# Tuning an antibody against a bacteriocin-protection protein

The target is a bacterial bacteriocin-protection protein: MQIGETLFVTTREEFRKWLEKNHQTKKEIWLIQYKKATKKPSVKFHDAVEEAMCFGWTESIGFKGLDAERYVTRYTPRKAKSKWSEKNKERARKLIAEGKMTPAGRASLPNGVK

The starting antibody Fv, numbered sequentially along each chain, is: VH: QVQLQESGPGLVKPSETLSLTCTVSGFSLSSYGLHWVRQAPGKGLEWLGVIFYGSVTVYNTPFTSRLTISVDTSKNQFSLKLSSVTAADTAVYYCARESKQALDHWGQGTLVTVSS VL: EIVLTQSPDFQSVTPKEKVTITCRASQSVGQNLHWYQQKPDQSPKLLIKHASILESGIPSRFSGSGSGTDFTLTINSLEAEDAATYYCQQSFSLSETFGQGTKLEIK

Structure prediction before any mutation:
């Protein structure tokens, strides 16, 4: 499959800055990440998922391998009426409690998450 | 030992499809990026695209509508198809293996001439 | 798109001299910049990976330095066999690019 625009960041704060600037105007981003076993600096998978959720974005294609060390994950705005796993609902509650959820993220929440 | 070798027709007519195969040995296709690079006579290197681990492709922007890179793991091969060729596509075509982001092994190159 | 601009385009050089070739990126590429040597009628050969790491089997007279946007390839005591064209290449984005090349000839 041919992929679009890519981004490489080493911290969740760098990914959050990209989302702050771009979450309303961009339609996707392919995040380049190092595999856990390499121990190389890279934003952690679950940290990236959490930052995306704060802005109403979600992983839409996970864990596409590039080589022995790297993979890509596609992030897109969450579609209306998308299904929420219980794991993601708990992440959302945690992010609300931490004060990290933005208005865009709150607008994307399913019923029963507070 | 790692080896890559390009093969295919040396002459292609304008408007037809250029088709090349790179046969590899000494490594598994499943762990490396697999690139095509070309060089027009007397010119510099031009990156065409990459296929990663049998599925993810990235093509150089001018070629996105004409280029297809694919892999056949059962034959230890990956291929290039470039449609609607013109004389500007005359070049030596190289296949190369990417290891940890560097192109560490290259094929010998094959000249493809686009001419009537 | 990340554009790589090399300098100089061409240089006529004397054996045993120090030679410096530069590569400038249009935006930061971190250390994801690699150097290749291409001798006449040969395939390119990896010299330096990740800005400064010498590839196995490459003579120690070759070295690389830099990060971000400005990179340098140095040949500390030029030998006649080093007459070739040199290319930088970035791997920071998955859509890779090469510099235009620098040709070295021996006087």
């Amino acid at each position: 499959m041919q992929i679009g625009e890519t981004l490489f960041v080493t911290t969740r704060e760098e990914f959050r800055k990209w989302l702050e600037k771009n979450h309303q105007t961009k339609k996707e981003i392919w995040l380049i990440q190092y595999k856990k076993a390499t121990k190389k600096p890279s934003v952690k998978f679950h940290d990236a998922v959490e930052e995306a959720m704060c802005f109403g974005w979600t992983e839409s294609i996970g864990f596409k391998g590039l080589d022995a060390e790297r993979y890509v994950t596609r992030y897109t705005p969450r579609k209306a009426k998308s299904k929420w796993s219980e794991k993601n609902k708990e992440r959302a509650r945690k992010l609300i409690a931490e004060g990290k959820m933005t208005p865009a993220g709150r607008a994307s929440l399913p019923n029963g998450v507070k | 030992q790692v080896q890559l070798q390009e093969s295919g027709p040396g002459l292609v007519k304008p408007s037809e499809t250029l088709s090349l195969t790179c046969t590899v040995s000494g490594f598994s296709l499943s762990s490396y990026g697999l690139h095509w690079v070309r060089q027009a006579p007397g010119k510099g290197l031009e990156w065409l695209g990459v296929i990663f681990y049998g599925s993810v492709t990235v093509y150089n922007t001018p070629f996105t509508s004409r280029l297809t890179i694919s892999v056949d793991t059962s034959k230890n091969q990956f291929s290039l198809k470039l449609s609607s060729v013109t004389a500007a596509d005359t070049a030596v075509y190289y296949c190369a293996r990417e290891s940890k982001q560097a192109l560490d092994h290259w094929g010998q190159g094959t000249l493809v001439t686009v001419s009537s | 798109e990340i554009v790589l601009t090399q300098s100089p385009d061409f240089q006529s050089v004397t054996p045993k001299e120090k030679v410096t070739i530069t590569c400038r990126a249009s935006q930061s590429v971190g250390q994801n910049l690699h150097w290749y040597q291409q001798k006449p009628d040969q395939s390119p050969k990896l010299l330096i990976k990740h800005a400064s790491i010498l590839e196995s089997g490459i003579p120690s007279r070759f070295s690389g330095s830099g990060s971000g946007t400005d990179f340098t390839l140095t040949i500390n005591s030029l030998e006649a066999e080093d007459a070739a064209t040199y290319y930088c290449q970035q791997s920071f984005s998955l859509s890779e690019t090469f510099g235009q090349g620098t040709k070295l000839e021996i006087k």

All structures and outcomes here come from computed predictions of the interface, not from measurements of binding.

## 1. VH Val56Leu

Problem: What does lengthening a hydrophobic CDR-H2 side chain with VH Val56Leu do?

Solution: It is expected to make little difference, so the starting design remains the reference, the best design so far. Valine sits against target Ile3, Lys64 and Leu66, while leucine trades Leu66 for Met1. Next door, VH Thr57 loses its side-chain hydrogen bonds to the backbone of target Met1 and Gln2, and VL Leu94 gains target Ile3. The gains and losses appear to cancel.

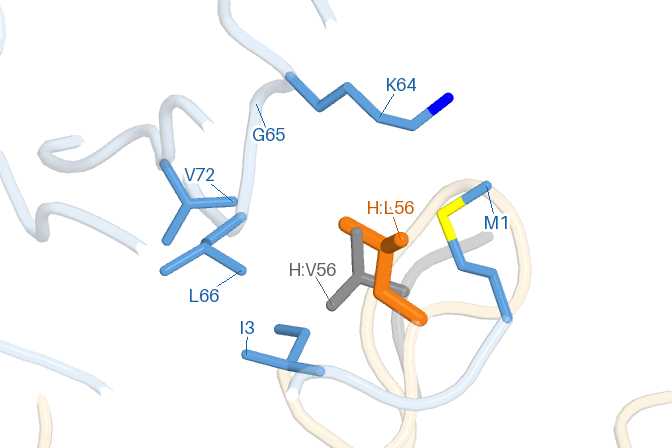
VH Val56Leu, with the old side chain gray, the new one orange, and target residues including Met1, Ile3, Lys64 and Leu66 blue. Here and below, any dashes link polar atoms that lie close in one sampled model; the text counts only contacts that most of the models share.

## 2. VH Gly54Ser

Problem: How does CDR-H2 respond to the small polar side chain added by VH Gly54Ser?

Solution: The mutation is expected to help, and it joins the reference. Glycine has no lasting contact. Serine rests on target Leu66, pairs with it backbone to backbone, and hydrogen-bonds through its hydroxyl to the main chain of target Gly65 and Leu66. The pose shifts, bringing CDR-H1 against target Ala68 and Glu69 while VH Val56 and Thr57 give up some contacts. Fastening the loop to this target strand probably explains the gain.

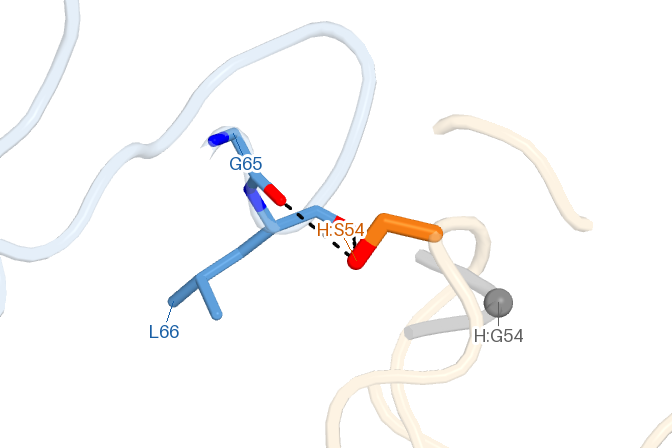
VH Gly54Ser beside target Gly65 and Leu66, with the old binder laid onto the new pose.

## 3. VH Gly33Pro/Tyr53Ile and VL Ser95Arg

Problem: What happens when VH Gly33Pro/Tyr53Ile and VL Ser95Arg alter three loops at once?

Solution: Together they are expected to help, and all three are kept. In CDR-H1, a glycine that only grazes target Arg70 becomes a proline resting on target Asp67. VH Ile53 retains tyrosine's backbone bond to target Leu66 and extends its packing from Asp67 to Gly65 and Leu66. The pose moves again: VH Ser54 now pairs with the backbone of target Gly65, and CDR-H1 lets go of target Ala68 and Glu69.

VL position 95 makes no steady contact either way. A closer fit along the strand is plausible, but no single mutation can claim the credit.

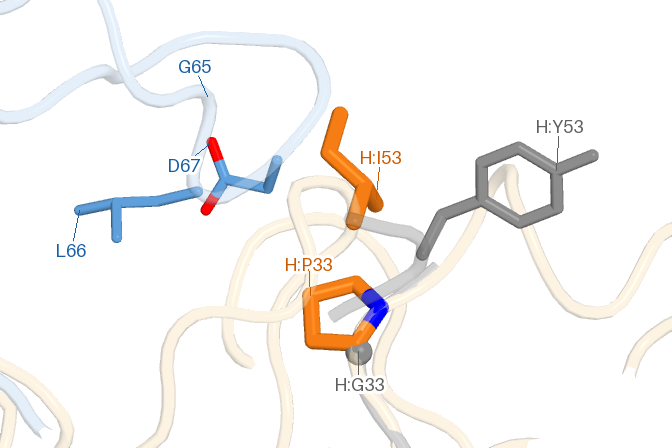
VH Gly33Pro/Tyr53Ile near target Gly65, Leu66 and Asp67, with the old binder laid onto the new pose.

## 4. VH Pro33Thr/Ile53Leu/Gln101Tyr

Problem: How does the design fare with VH Pro33Thr/Ile53Leu/Gln101Tyr?

Solution: This set is expected to hurt and is dropped. VH Thr33 loses proline's contact with target Asp67. VH Leu53 keeps the backbone bond but gives up isoleucine's packing along target Gly65 to Asp67, suggesting that shape matters as well as hydrophobicity. In CDR-H3, VH Tyr101 stays against target Arg70 and swaps a hydrogen bond to target Tyr34 for one to Glu69.

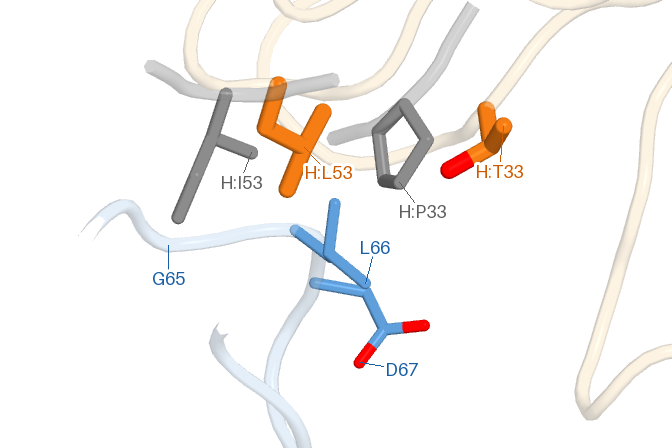
VH Pro33Thr/Ile53Leu alongside target Gly65, Leu66 and Asp67.

## 5. VL Leu94Trp

Problem: What does a large aromatic do in CDR-L3, through VL Leu94Trp?

Solution: It is expected to hurt badly, so leucine stays. Leucine lies against target Ile32 and Leu66, and tryptophan keeps both while adding Thr6 and Arg70. Those contacts do not explain the loss. The rigid ring may fit this patch awkwardly despite touching more of it.

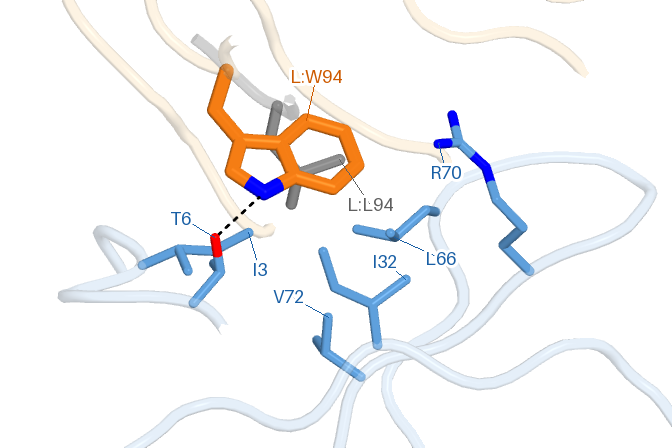
VL Leu94Trp among target Thr6, Ile32, Leu66 and Arg70.

## 6. VH Ser55Arg/Thr57Asn and VL Leu94Lys

Problem: What follows from VH Ser55Arg/Thr57Asn and VL Leu94Lys, which add two positive charges?

Solution: The combination is expected to hurt, and the reference stands. VH Arg55, like serine, merely brushes target Met1. VH Asn57 preserves the backbone bonds to target Met1 and Ile3 and leans on Gln2. VL Lys94 leaves target Ile32 and Leu66 for Gly4 and Thr6, hydrogen-bonding to the backbone of Ile3 and Gly4. Losing that hydrophobic packing is a likely cost.

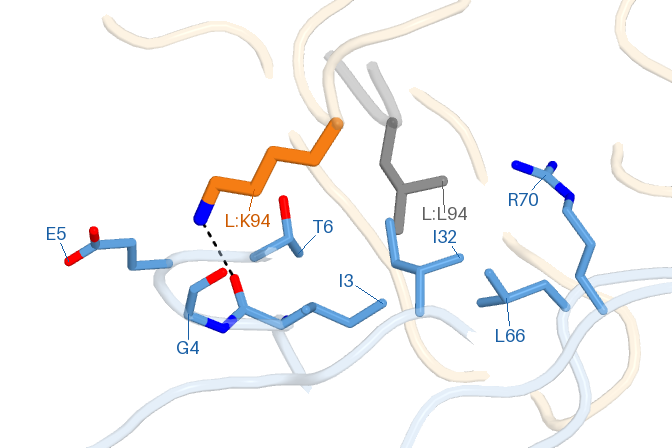
VL Leu94Lys with target Ile3, Gly4, Thr6, Ile32 and Leu66.

## 7. VH Phe52Arg/Thr57Val/Glu98Asp

Problem: What is the effect of VH Phe52Arg/Thr57Val/Glu98Asp?

Solution: These mutations are expected to hurt severely, and none is kept. In the reference, VH Phe52 covers target Leu66, VH Thr57 pairs with the backbone of target Met1 and Ile3, and VH Glu98 lies near the like-charged target Asp67. The variant cannot be placed reliably, so its contacts are unknown. Putting arginine against a hydrophobic leucine is one suspect.

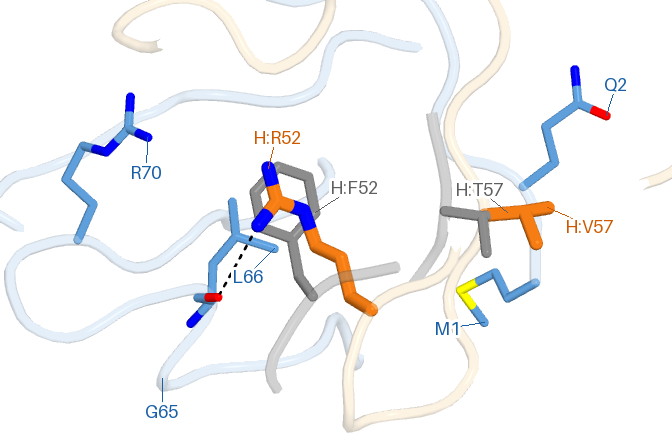
VH Phe52Arg/Thr57Val with target Met1, Gln2, Leu66 and Arg70.

## 8. VH Phe52Leu/Val58Gly/Tyr59Leu

Problem: What comes of shrinking three CDR-H2 side chains with VH Phe52Leu/Val58Gly/Tyr59Leu?

Solution: The trimming is expected to hurt a great deal and is discarded. VH Leu52 and Leu59 still reach target Leu66 and Gln2, respectively, but VH Gly58 loses valine's contact with target Ile3. Smaller side chains may bury less surface, and glycine may loosen the backbone beside VH Thr57.

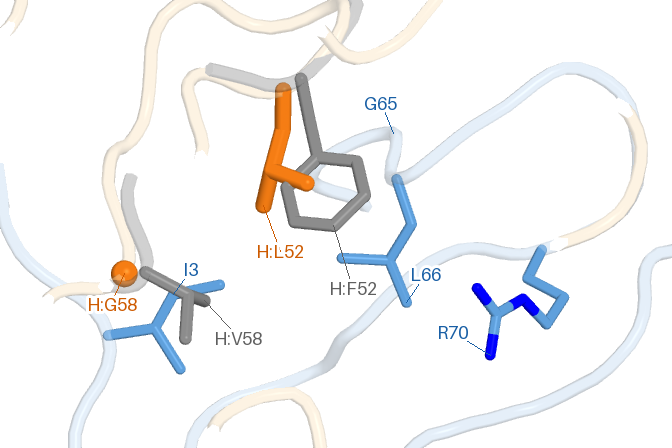
VH Phe52Leu/Val58Gly near target Ile3, Gly65, Leu66 and Arg70.

## 9. VH Ser54His/Val56Asp/Val58Tyr

Problem: How does the same loop take VH Ser54His/Val56Asp/Val58Tyr?

Solution: This trio is expected to hurt sharply, leaving the reference unchanged. No dependable pose emerges, so only the old contacts offer clues. Histidine removes the hydroxyl that bonds to target Gly65, aspartate puts a charge where valine meets target Met1, Ile3 and Lys64, and tyrosine adds bulk by Ile3. Any of these could contribute.

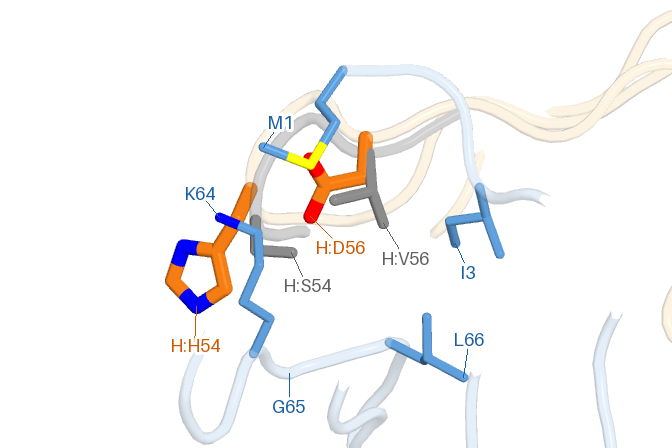
VH Ser54His/Val56Asp with target Met1, Ile3, Lys64 and Gly65.

## 10. VH Ser55Met/Val56Phe and VL Leu94Tyr

Problem: Where do the larger side chains of VH Ser55Met/Val56Phe and VL Leu94Tyr lead?

Solution: They are expected to hurt and are not carried forward. VH position 55 still only skims target Met1. VH Phe56 keeps valine's partners and adds target Trp30. VL Tyr94 holds target Ile32 and hydrogen-bonds to Arg70, but loses Leu66. The result fits a poor tolerance for aromatics at VL 94, though the VH mutations may share responsibility.

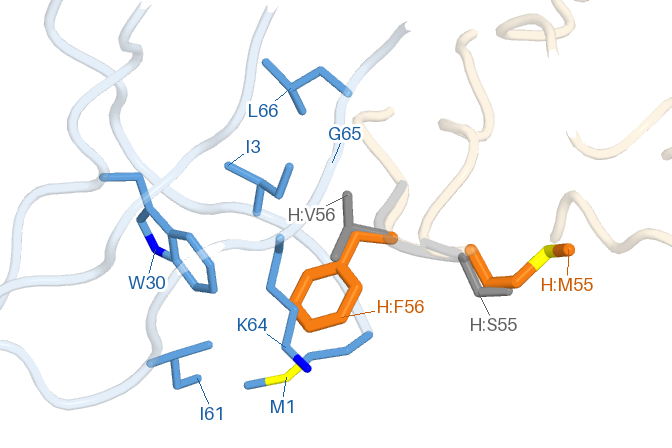
VH Ser55Met/Val56Phe beside target Met1, Ile3, Trp30 and Lys64.

## 11. VH Thr57Ser and VL Asn32Leu/Leu94Tyr

Problem: What if that tyrosine comes in different company, as VH Thr57Ser with VL Asn32Leu/Leu94Tyr?

Solution: This version is expected to hurt greatly, so the reference holds. VH Ser57 keeps threonine's backbone bonds, and VL position 32 in CDR-L1 has no stable contact before or after. VL Tyr94 now rests on target Thr6, abandoning both Ile32 and Leu66. That is the most visible loss, although the trial does not isolate it.

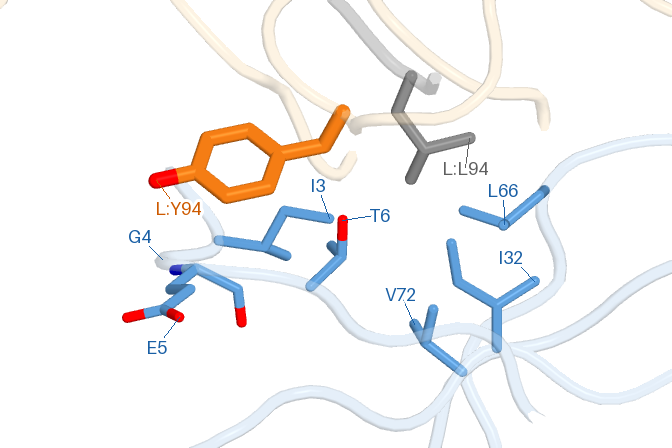
VL Leu94Tyr near target Thr6, Ile32 and Leu66.

## 12. VH Val56Leu/Glu98Ala and VL Asn32Phe

Problem: How do VH Val56Leu/Glu98Ala and VL Asn32Phe perform together?

Solution: They are expected to help, and all three enter the reference. VH Leu56 retains target Met1, Ile3 and Lys64 and reaches Trp30. VH Ala98 makes no steady contact but removes a negative charge near target Asp67. VL Phe32 lightly touches target Tyr34, where asparagine has no regular partner. Elsewhere, VH Phe52, Thr64 and Lys100 gain contacts with target Ile3, Gln2 and Glu69, respectively.

Relief of charge repulsion is a reasonable but unproven explanation. VH Val56Leu alone is neutral in trial 1, though that is in an earlier pose.

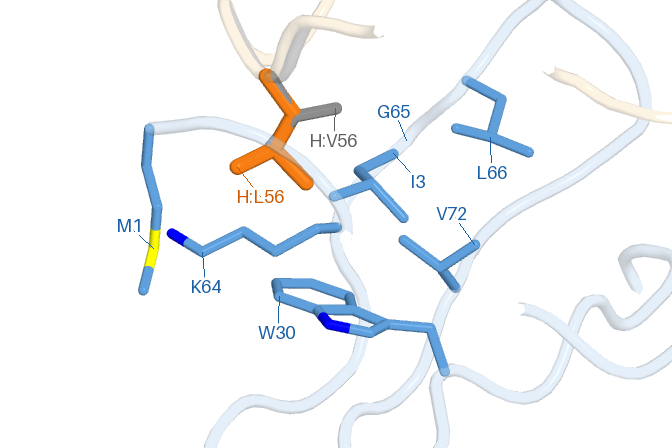
VH Val56Leu among target Met1, Ile3, Trp30 and Lys64.

## 13. VH Phe52Asp/Thr57Ala and VL Leu94Pro

Problem: What do VH Phe52Asp/Thr57Ala and VL Leu94Pro do to the updated reference?

Solution: They are expected to hurt heavily and are set aside. In the reference, VH Phe52 and VL Leu94 both press on target Ile3 and Leu66, while the VH Thr57 hydroxyl bonds to target Met1. The new pose is too uncertain to read. Aspartate brings charge to a hydrophobic patch, alanine lacks the hydroxyl, and proline may reshape CDR-L3.

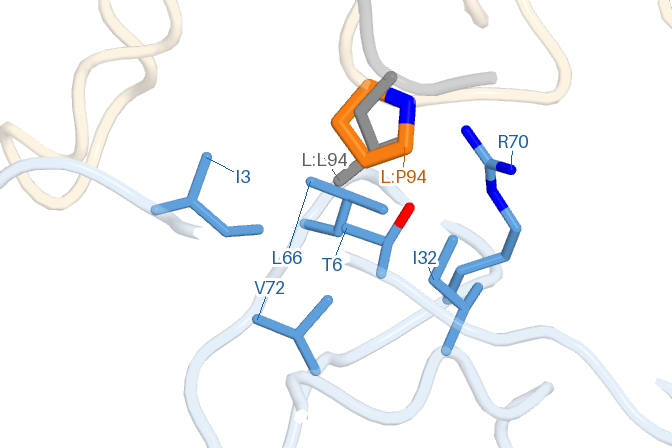
VL Leu94Pro with target Ile3, Thr6, Ile32 and Leu66.

## 14. VL Gly30Tyr/Phe92Lys/Ser93Asn

Problem: What changes when VL Gly30Tyr/Phe92Lys/Ser93Asn remodels the edge of the interface?

Solution: The expected effect is neutral, and the mutations are not retained. Unlike glycine, VL Tyr30 lies against target Phe8 and hydrogen-bonds to Glu14. VL Lys92 grazes target Phe8, as phenylalanine does, plus Ile32, and VL Asn93 picks up faint contacts with target Thr6 and Ile32. VL Phe32 settles against target Phe8 and Tyr34, while VH Leu56 loses target Trp30. The extra peripheral contacts seem to bring no net benefit.

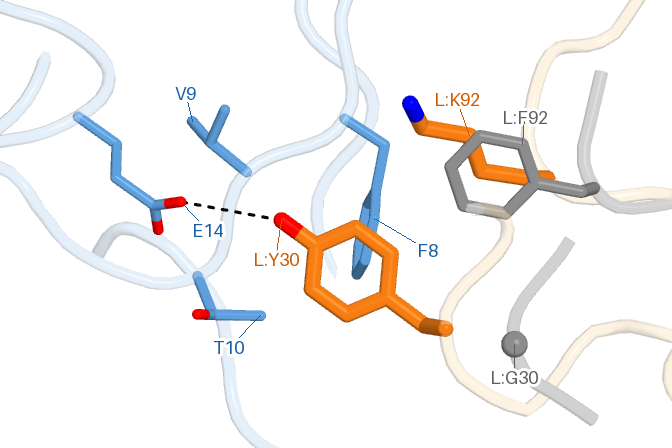
VL Gly30Tyr/Phe92Lys near target Phe8, Val9, Thr10 and Glu14.

## 15. VH Pro33Trp/Thr57Trp/Gln101Glu

Problem: How does the interface respond to VH Pro33Trp/Thr57Trp/Gln101Glu?

Solution: The set is expected to hurt substantially and is rejected. Tryptophans replace compact residues that meet target Asp67 and the target's N-terminus, and glutamate replaces a glutamine lying on target Arg70. Crowding is plausible, but there is no trustworthy pose to confirm it.

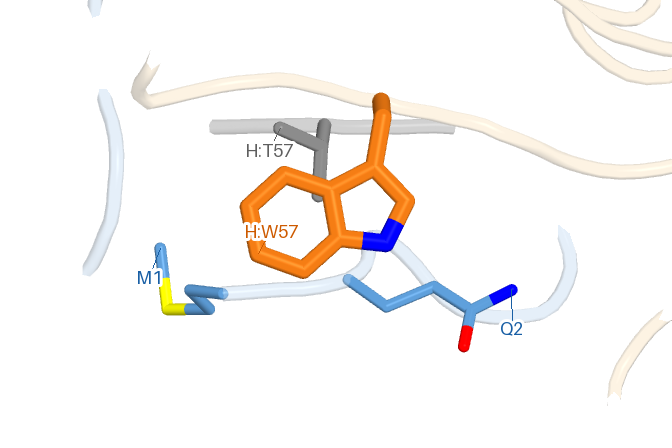
VH Thr57Trp beside target Met1 and Gln2.

## 16. VL Gly30Tyr

Problem: What does VL Gly30Tyr do by itself?

Solution: It is expected neither to help nor to hurt, so glycine remains. Neither residue holds a contact with the target here. The tyrosine's reach to target Phe8 and Glu14 in trial 14 apparently depends on the accompanying mutations.

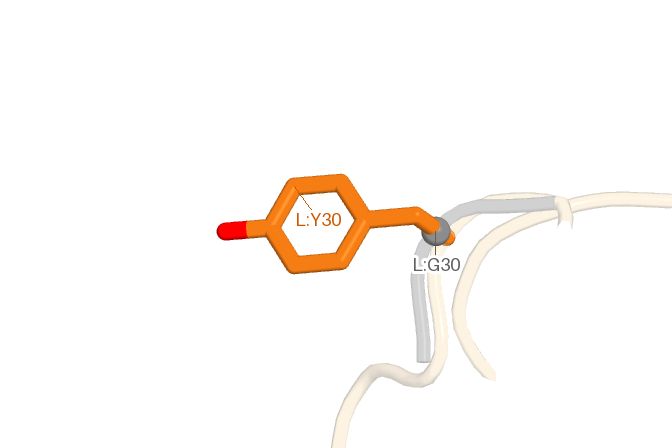
VL Gly30Tyr, with no target residue close enough to be drawn.

## 17. VH Leu56Tyr/Thr57Ser and VL Leu94Ile

Problem: How do VH Leu56Tyr/Thr57Ser and VL Leu94Ile compare with the reference?

Solution: They are expected to hurt, and none is adopted. VH Tyr56 touches the same residues as leucine. VH Ser57 keeps the backbone pairing but loses the side-chain bond to target Met1. VL Ile94 retains target Ile3 and Thr6 while losing Ile32 and Leu66, hinting that even branching matters here. New hydrogen bonds from VH Gln101 to target Tyr34 and Arg70 apparently do not compensate.

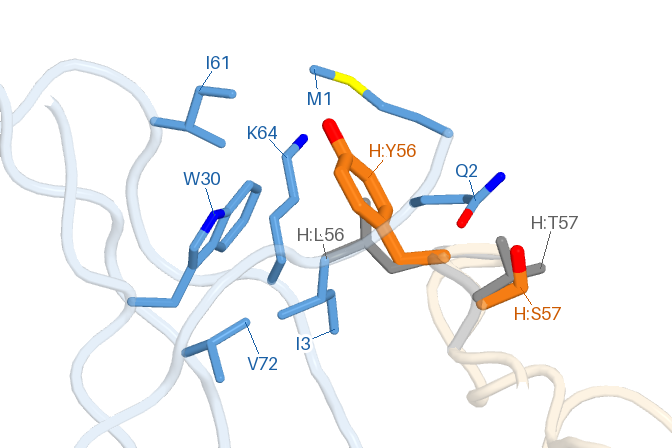
VH Leu56Tyr/Thr57Ser near target Met1, Gln2, Ile3, Trp30 and Lys64.

## What this target wants

The best design is the reference from trial 12, carrying VH Gly33Pro/Tyr53Ile/Gly54Ser/Val56Leu/Glu98Ala and VL Asn32Phe/Ser95Arg. It is predicted to be far better than the start, with a confidently modelled interface.

Its sequence is: VH: QVQLQESGPGLVKPSETLSLTCTVSGFSLSSYPLHWVRQAPGKGLEWLGVIFISSLTVYNTPFTSRLTISVDTSKNQFSLKLSSVTAADTAVYYCARASKQALDHWGQGTLVTVSS VL: EIVLTQSPDFQSVTPKEKVTITCRASQSVGQFLHWYQQKPDQSPKLLIKHASILESGIPSRFSGSGSGTDFTLTINSLEAEDAATYYCQQSFSLRETFGQGTKLEIK

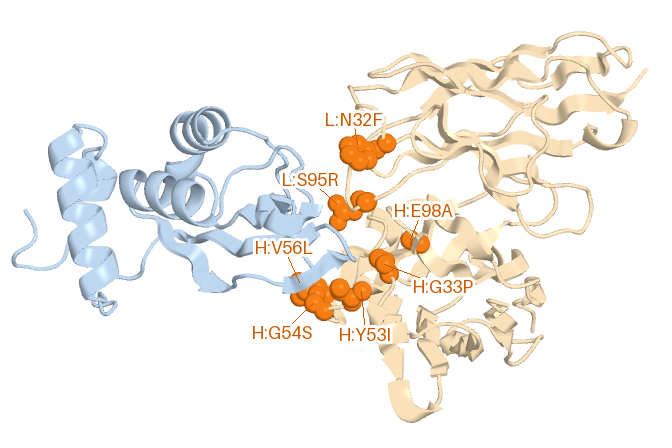
The whole final complex, with the target pale blue, the binder pale orange and the side chains that differ from the start as orange spheres.

The predictions favor a CDR-H2 that grips the target's backbone in two places: VH Ile53 and Ser54 pair with target Leu66 and Gly65, and VH Thr57 pairs with target Met1 and Ile3. Serine at VH 54, small and able to hydrogen-bond, is the only mutation shown to help the prediction on its own.

Around those bonds, they favor well-fitted hydrophobic side chains. VH Phe52, Leu56 and Val58 surround target Ile3, while VL Leu94 spans target Ile3, Thr6, Ile32 and Leu66. Near target Asp67, the favored design uses compact, uncharged VH Pro33 and Ala98, with VH Lys100 and Gln101 resting on target Glu69 and Arg70.

The predictions disfavor every tested design that replaces VL Leu94, as well as those with a charge at VH 52, an aromatic or aspartate at VH 56, or a substitution at VH 57 or 58. Only VL Leu94Trp is isolated, so the other warnings come from combinations. Overall, they favor preserving the backbone pairing and the hydrophobic fit over adding bulk or contacts at the rim.